A phenylalanine in a surface loop is the most distinctive residue of this site on an acyl carrier protein from Actinomycetes. Nearby, a helix presents a serine, two valines and a leucine. The binder is a nanobody, numbered sequentially along its chain rather than by an antibody scheme. All structures and binding effects here are computed, not measured.

Target sequence: MNKTDVVAVIIEELGARGCHLSGADLESDLIGAGMNSVNLVRVLSSLENRFDIEFDSSGFFTRPVTIARLEAEITSRVG

Starting nanobody: QVQLVESGGGLVQPGGSLRLSCAASGFTISNYAVAWFRQAPGKEREGVSWLLVSEGFATYVDSVKDRFTISRHNANNTVYLQMNMLKPEDTAIYYCAADSDLSAPLYNGDYAYWGQGTQVTVSS

Predicted structure:
Amino acid sequence: MNKTDVVAVIIEELGARGCHLSGADLESDLIGAGMNSVNLVRVLSSLENRFDIEFDSSGFFTRPVTIARLEAEITSRVG
Amino acid sequence: QVQLVESGGGLVQPGGSLRLSCAASGFTISNYAVAWFRQAPGKEREGVSWLLVSEGFATYVDSVKDRFTISRHNANNTVYLQMNMLKPEDTAIYYCAADSDLSAPLYNGDYAYWGQGTQVTVSS
């Protein structure tokens, strides 16, 4: 699977929760772009299910969560 | 009146344990994000741990991971920070902070409510 496919899935999941971003917004802090923490935690759970992965949640909110960061973490965990 | 009160600080030897409490009054903590910050003399205040209380979702900075555990106790409207394997570099004033906006992440210290702080000193 490629970066563009992973990004597209992330954008879809964000849009399902009212956060409408595009490929131009890969480095935007999702909290600052309209996500609250509850919805973001739920997006993480949905992405874990869709990609059959487990995020390392223990350090997750110590720095900004962005589409680019999510894509990199997903790609590293799927193989 | 909205208030956060920390307790449980003290003097402890290296390798020891302490449990900090953050008791909330004037609001129900279960709808809040709650964080622990600390500030050592001459240093900037830094985030330590963060809890999304409704989801039970916890975050820790690398320096305390596997040693500190943040938890909630719904009946007491209280959040705890269990600190194990304490080191001299953990010496600081520890502050509890809370925000109902749920947009207050650990890396940004702009929280609506703050406690007065409790001193933790780790010294042999």

At the outset, the binder's CDR2 loop lies across the target's Ser37, Val38, Val41 and Phe61, while CDR3 reaches Ser37 and the Thr62 to Pro64 stretch. Framework residues hold target Asp56 and Ser58. Each round edits the parent, meaning the best design so far, and is compared with it.

Q: What is the expected effect of Leu102 to Val with Tyr107 to Arg?

A: They are expected to diminish binding. In CDR3, Leu102 rests on target Val38, and Tyr107 hydrogen-bonds to target Asp29 while covering Thr62, Arg63 and Pro64. The variant has no reliable placement. Valine has less reach, and arginine may be repelled by Arg63, but their effects cannot be separated. The parent stays.

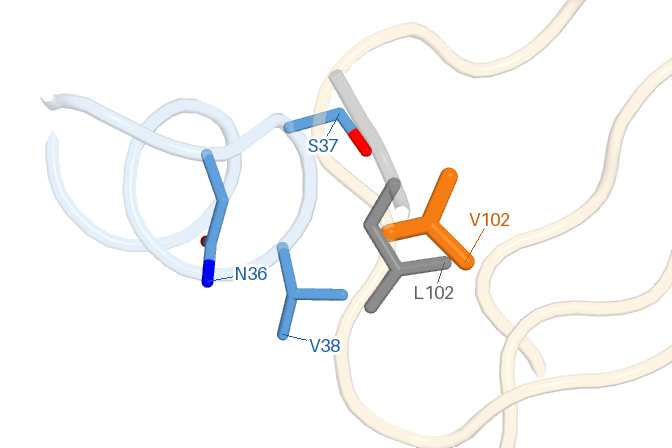
Leu102 to Val beside target Asn36, Ser37 and Val38, with the old side chain gray, the new one orange and the target's residues blue. Here and below, any dashes link polar atoms that lie close in one sampled model; a bond that most other predictions lack is treated as absent in the text.

Q: Is the Ser103 to Thr variant going to bind the target worse?

A: No, it is predicted to bind better, and becomes the parent. In CDR3, serine grazes target Ile31 and Met35; threonine grazes Ile31, Asn36 and Ser37. Binder Tyr107 also gains contact with target Asp29 and a backbone hydrogen bond to Phe61. Threonine's branch may steady the loop.

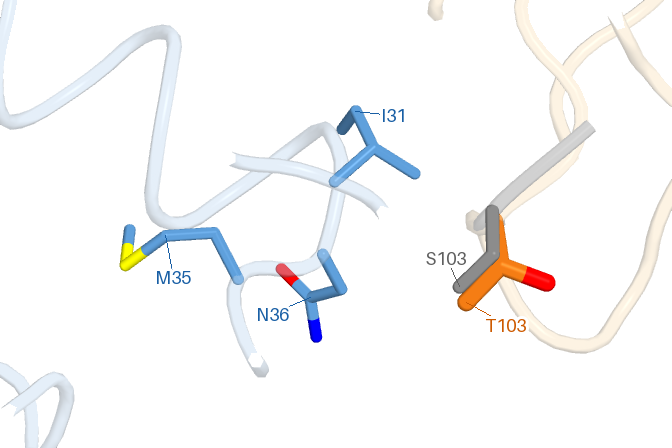
Ser103 to Thr near target Ile31, Met35 and Asn36.

Q: Leu102 to Tyr with Leu106 to Phe: keep, cut, or indifferent?

A: Cut; predicted binding worsens sharply. Leu102 lies against target Asn36 and Val38, and the backbone of Leu106 hydrogen-bonds to target Phe61. With both enlarged, no dependable complex emerges. Two new rings may crowd CDR3, though neither can be blamed individually.

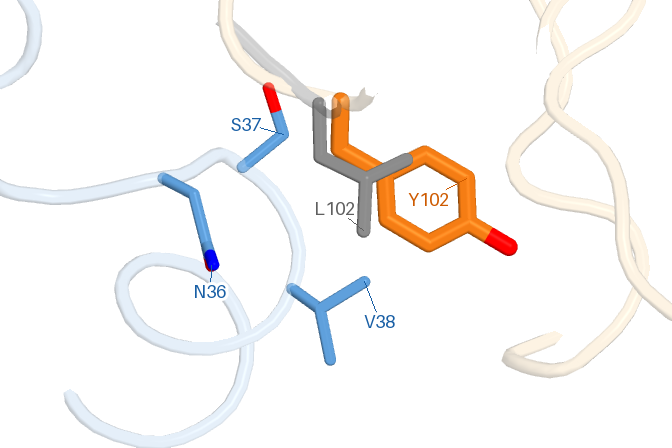
Leu102 to Tyr beside target Asn36, Ser37 and Val38.

Q: Does the Trp50 to Tyr variant hold the target more tightly?

A: Seemingly yes, as modelled, and the edit is kept. In CDR2, tryptophan leans on target Ser37 and Phe61. Tyrosine retains the Phe61 contact and hydrogen-bonds to Ser37, plausibly suiting a spot that is part greasy, part polar. Elsewhere, binder Glu55 gains contact with target Val38, and Tyr107 stops leaning on Asp29.

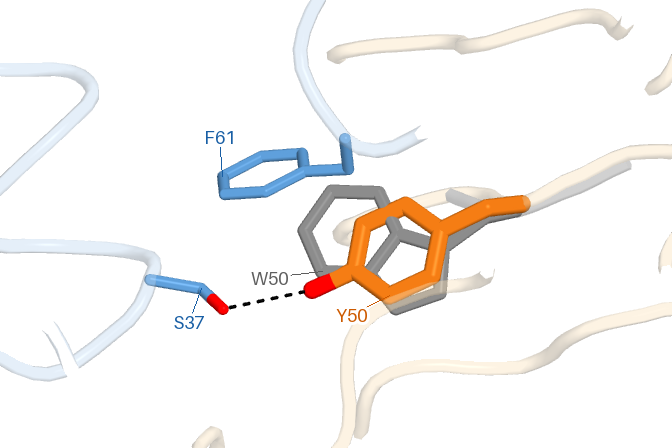
Trp50 to Tyr with target Ser37 and Phe61.

Q: How does Leu52 to Ile with Leu102 to Tyr compare with the parent?

A: It probably outperforms the parent in predicted binding, and both edits carry forward. In CDR2, Ile52 keeps leucine's contacts with target Ser37, Val38 and Val41 and adds Phe61. Tyr102 still covers target Asn36 and Val38 and now rests on Ser37, though with less backbone hydrogen bonding to it. The credit cannot be divided, but Tyr102 is evidently acceptable in this setting, unlike in round three.

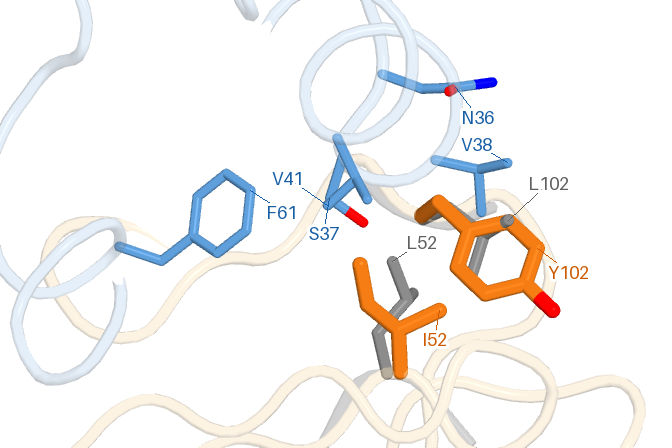
Leu102 to Tyr and Leu52 to Ile among target Asn36, Ser37, Val38, Val41 and Phe61.

Q: Is Ile52 to Tyr expected to increase affinity?

A: No; a large decrease is expected, so isoleucine stays. It nestles among target Ser37, Val38, Val41 and Phe61, whereas the tyrosine variant cannot be placed with confidence. A long ring with a polar tip probably overfills this mostly nonpolar space.

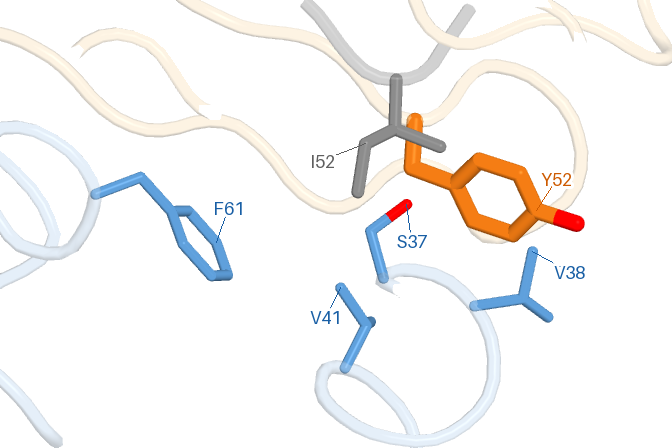
Ile52 to Tyr among target Ser37, Val38, Val41 and Phe61.

Q: What should Tyr107 to Glu do to binding?

A: It is expected to diminish binding greatly, and is dropped. The hydrogen bond to target Asp29 and the cover over Thr62, Arg63 and Pro64 give way to an uncertain arrangement. Glutamate lacks the broad ring and would likely put negative charge near Asp29.

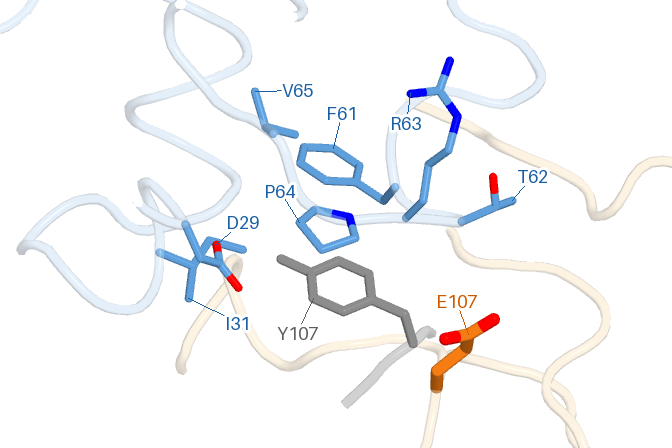
Tyr107 to Glu, laid onto the parent's pose, near target Asp29, Thr62, Arg63 and Pro64.

Q: Will the Tyr50 to Ile variant bind worse?

A: Yes, far worse by prediction, so Tyr50 remains. Isoleucine still meets target Phe61 but loses all contact with Ser37, including the hydrogen bond. New contacts from binder Glu55 to the target's valines, and from Thr59 to the backbone of target Ser57, do not compensate. Nonpolar contact with Phe61 alone seems insufficient.

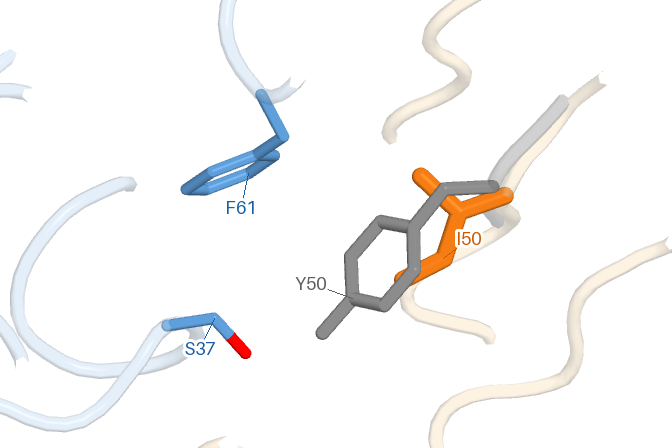
Tyr50 to Ile with target Ser37 and Phe61.

Q: What is the call on Ile52 to Thr?

A: Cut; modelled binding worsens steeply. Isoleucine's fit against the target's valines and Phe61 is replaced by no trustworthy structure. Threonine is also branched, but smaller and polar, so it probably underfills the space and sets a hydroxyl against greasy neighbours.

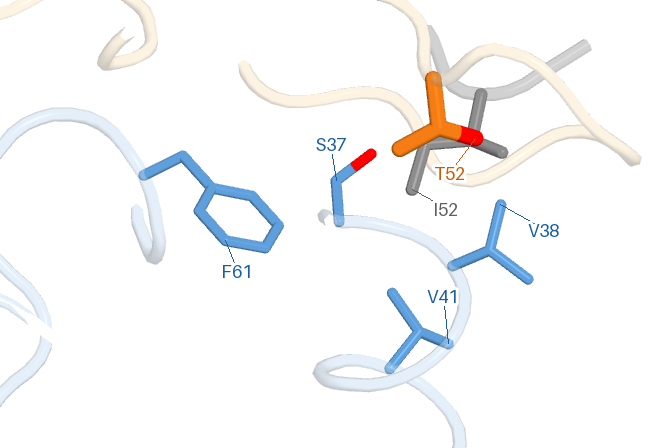
Ile52 to Thr among target Ser37, Val38, Val41 and Phe61.

Q: Does Thr59 to Lys tighten the binder's hold?

A: Seemingly not; the predicted grip loosens greatly, and the parent stands. In CDR2, Thr59 sits against target Gly59 and Phe61 and hydrogen-bonds to the Phe61 backbone. The lysine variant finds no convincing position. Such a close approach probably needs a short side chain.

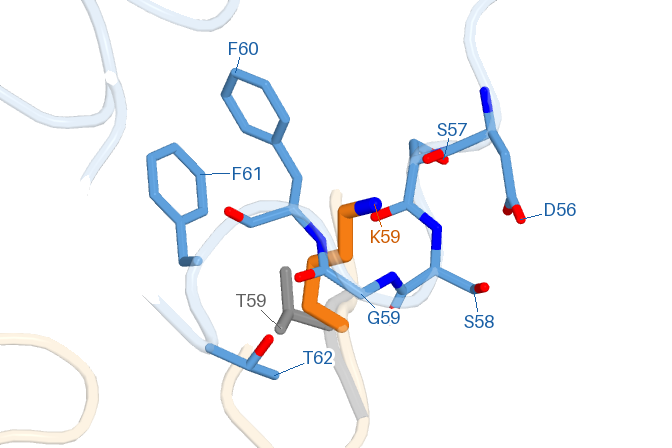
Thr59 to Lys, laid onto the parent's pose, along the target loop from Asp56 to Thr62.

Q: How does Tyr50 to His measure up?

A: It probably underperforms the parent by a wide predicted margin, and is set aside. Histidine keeps tyrosine's contact with target Phe61 but no longer engages Ser37. It can form hydrogen bonds, yet appears too short to make this one.

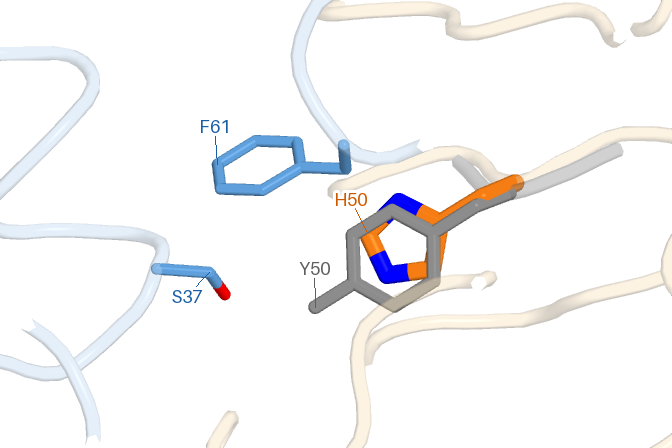
Tyr50 to His with target Ser37 and Phe61.

Q: Should Thr59 to His with Tyr107 to Trp raise affinity?

A: No; a large decrease is expected, and neither is kept. Thr59 bonds to the backbone of target Phe61 and Tyr107 to target Asp29, while the variant's placement is unresolved. Each edit trades a hydroxyl for extra bulk, so either or both could be responsible.

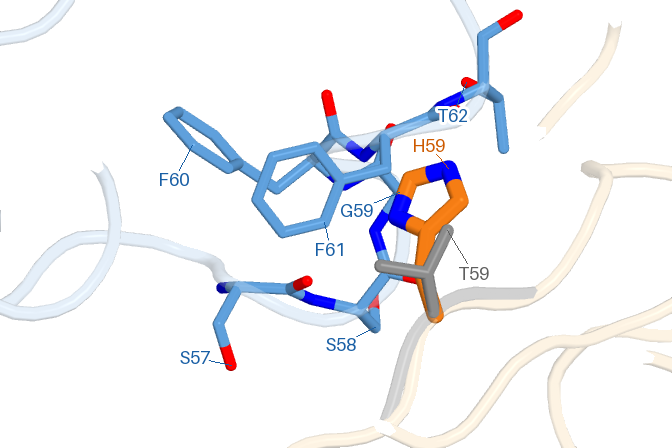
Thr59 to His, laid onto the parent's pose, along the target loop from Ser57 to Thr62.

Q: What effect is expected from Tyr102 to Thr?

A: It is expected to diminish binding substantially, so tyrosine stays. Threonine keeps target Val38 and even gains backbone hydrogen bonding to Ser37, but no longer lies against Asn36 or Ser37. Binder Ile52 also loses Val38, although Glu55 picks it up and Thr103 meets Asn36. Side-chain coverage seems to matter more here than extra backbone bonding.

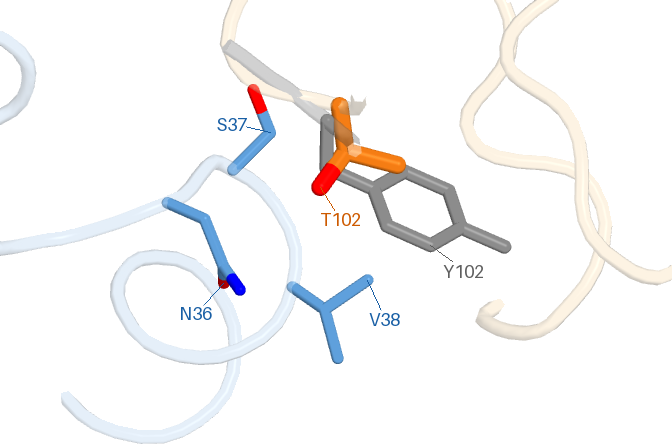
Tyr102 to Thr beside target Asn36, Ser37 and Val38.

Q: Is the variant with Glu55 to Met and Asp101 to Tyr going to bind worse?

A: No, better by prediction, and it becomes the parent. In CDR2, Glu55's salt bridge to target Arg42 gives way to methionine lying on Val38 and Val41, while Ile52 loses touch with Phe61. CDR3 position 101 only brushes target Asn36, before and after. Covering the valines may outweigh the salt bridge, but both edits also remove negative charge, and neither is tested alone.

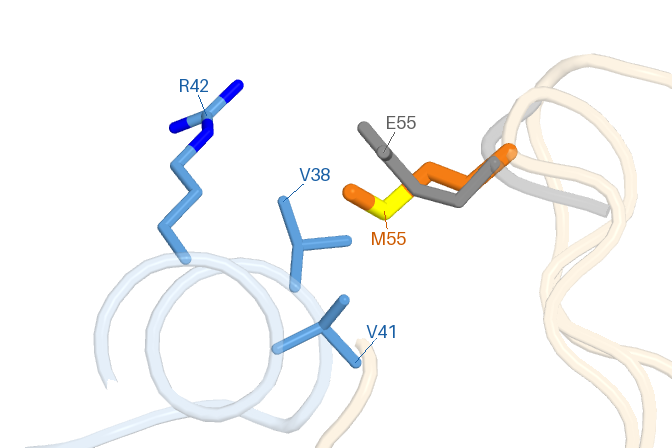
Glu55 to Met near target Val38, Val41 and Arg42.

Q: Keep or cut Met55 to Asn with Tyr107 to Ser?

A: Cut; computed binding worsens heavily. Met55 covers the target's valines, and Tyr107 now spans target Asp29 and Phe61 through Pro64. The variant yields no credible complex. Small polar replacements presumably leave both patches bare, though each one's share is unknown.

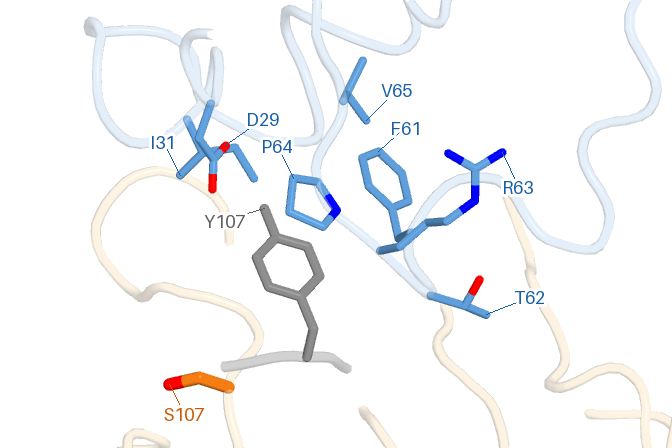
Tyr107 to Ser, laid onto the parent's pose, near target Asp29 and Phe61 through Pro64.

Q: Does the Phe57 to Ser variant grip more tightly?

A: Seemingly not; its modelled grip is much looser, and phenylalanine stays. This CDR2 ring sits between the target's helix, at Val41 and Leu44, and its loop, at Ser57, Phe60 and Phe61. With serine the binder has no settled position, probably because that hydrophobic pocket is left empty.

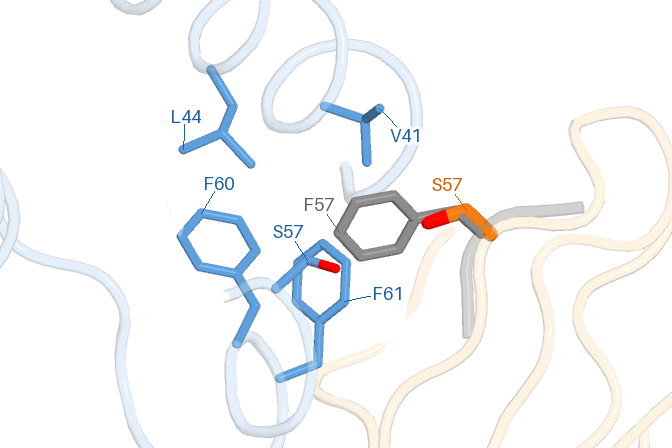
Phe57 to Ser, laid onto the parent's pose, among target Val41, Leu44, Ser57, Phe60 and Phe61.

Q: How does Tyr50 to Gln with Tyr107 to Leu fare against the parent?

A: It probably underperforms badly in predicted binding, and is discarded. The tyrosines hydrogen-bond to target Ser37 and Asp29 respectively, and both touch Phe61; without them, no placement is dependable. Glutamine offers polarity without a ring and leucine offers only nonpolar bulk, but the pair hides their individual costs.

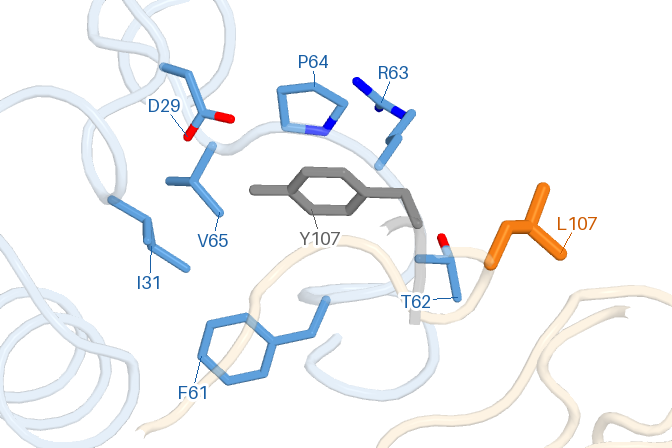
Tyr107 to Leu, laid onto the parent's pose, near target Asp29 and Phe61 through Pro64.

Q: Is Tyr50 to Phe with Tyr102 to Phe expected to increase affinity?

A: No; a large decrease is expected, and the parent stays. Phe50 retains target Phe61 but loses Ser37. Phe102 retains target Asn36 but loses Val38 and the backbone hydrogen bonds to Ser37. Only hydroxyls are removed, yet both positions let go of Ser37. Losing Tyr50's bond is a plausible cause, though it is not isolated.

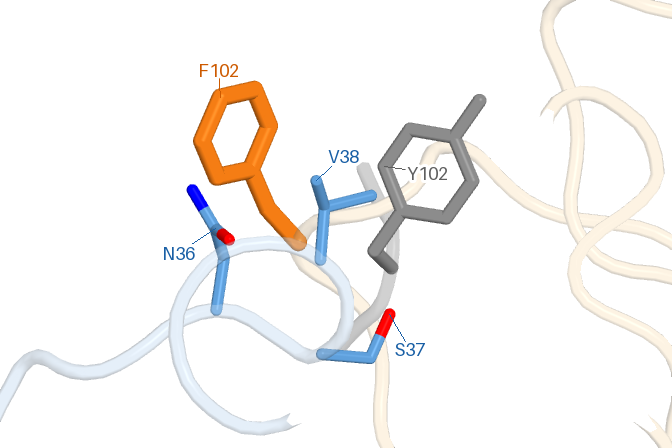
Tyr102 to Phe beside target Asn36, Ser37 and Val38.

The best design overall comes from round fourteen, carrying Trp50 to Tyr, Leu52 to Ile, Glu55 to Met, Asp101 to Tyr, Leu102 to Tyr and Ser103 to Thr. It is predicted to bind far better than the start, with a confidently modelled interface.

Final nanobody: QVQLVESGGGLVQPGGSLRLSCAASGFTISNYAVAWFRQAPGKEREGVSYLIVSMGFATYVDSVKDRFTISRHNANNTVYLQMNMLKPEDTAIYYCAADSYYTAPLYNGDYAYWGQGTQVTVSS

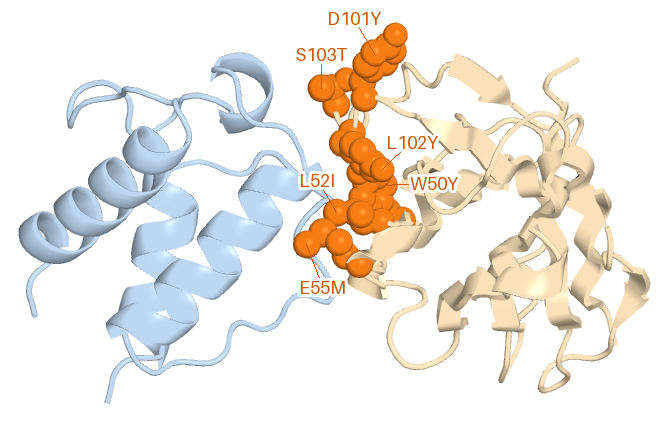
The whole final complex, with the target pale blue, the binder pale orange and side chains that differ from the start as orange spheres.

The predictions favor a binder that covers the target's hydrophobic patch and hydrogen-bonds around its edge. In CDR2, that means tyrosine at 50 to link target Ser37 and Phe61, a medium aliphatic residue at 52, phenylalanine in the pocket at 57, and a compact threonine at 59. Methionine at 55 suits the target's valines, although its evidence comes paired with Tyr101.

In CDR3, they favor a sizeable side chain at 102 over target Asn36 and Val38, threonine at 103 by Ile31, and tyrosine at 107 from Asp29 to Pro64. Binder Pro105 and Leu106 also meet target Phe61, while framework Tyr60 and Lys65, never varied, hold target Ser58 and Asp56.

By these predictions, the things to avoid are small polar residues at 52, 57 or 102, a bulky ring at 52, a long side chain at 59, negative charge at 107, and giving up the Ser37 hydrogen bond at 50.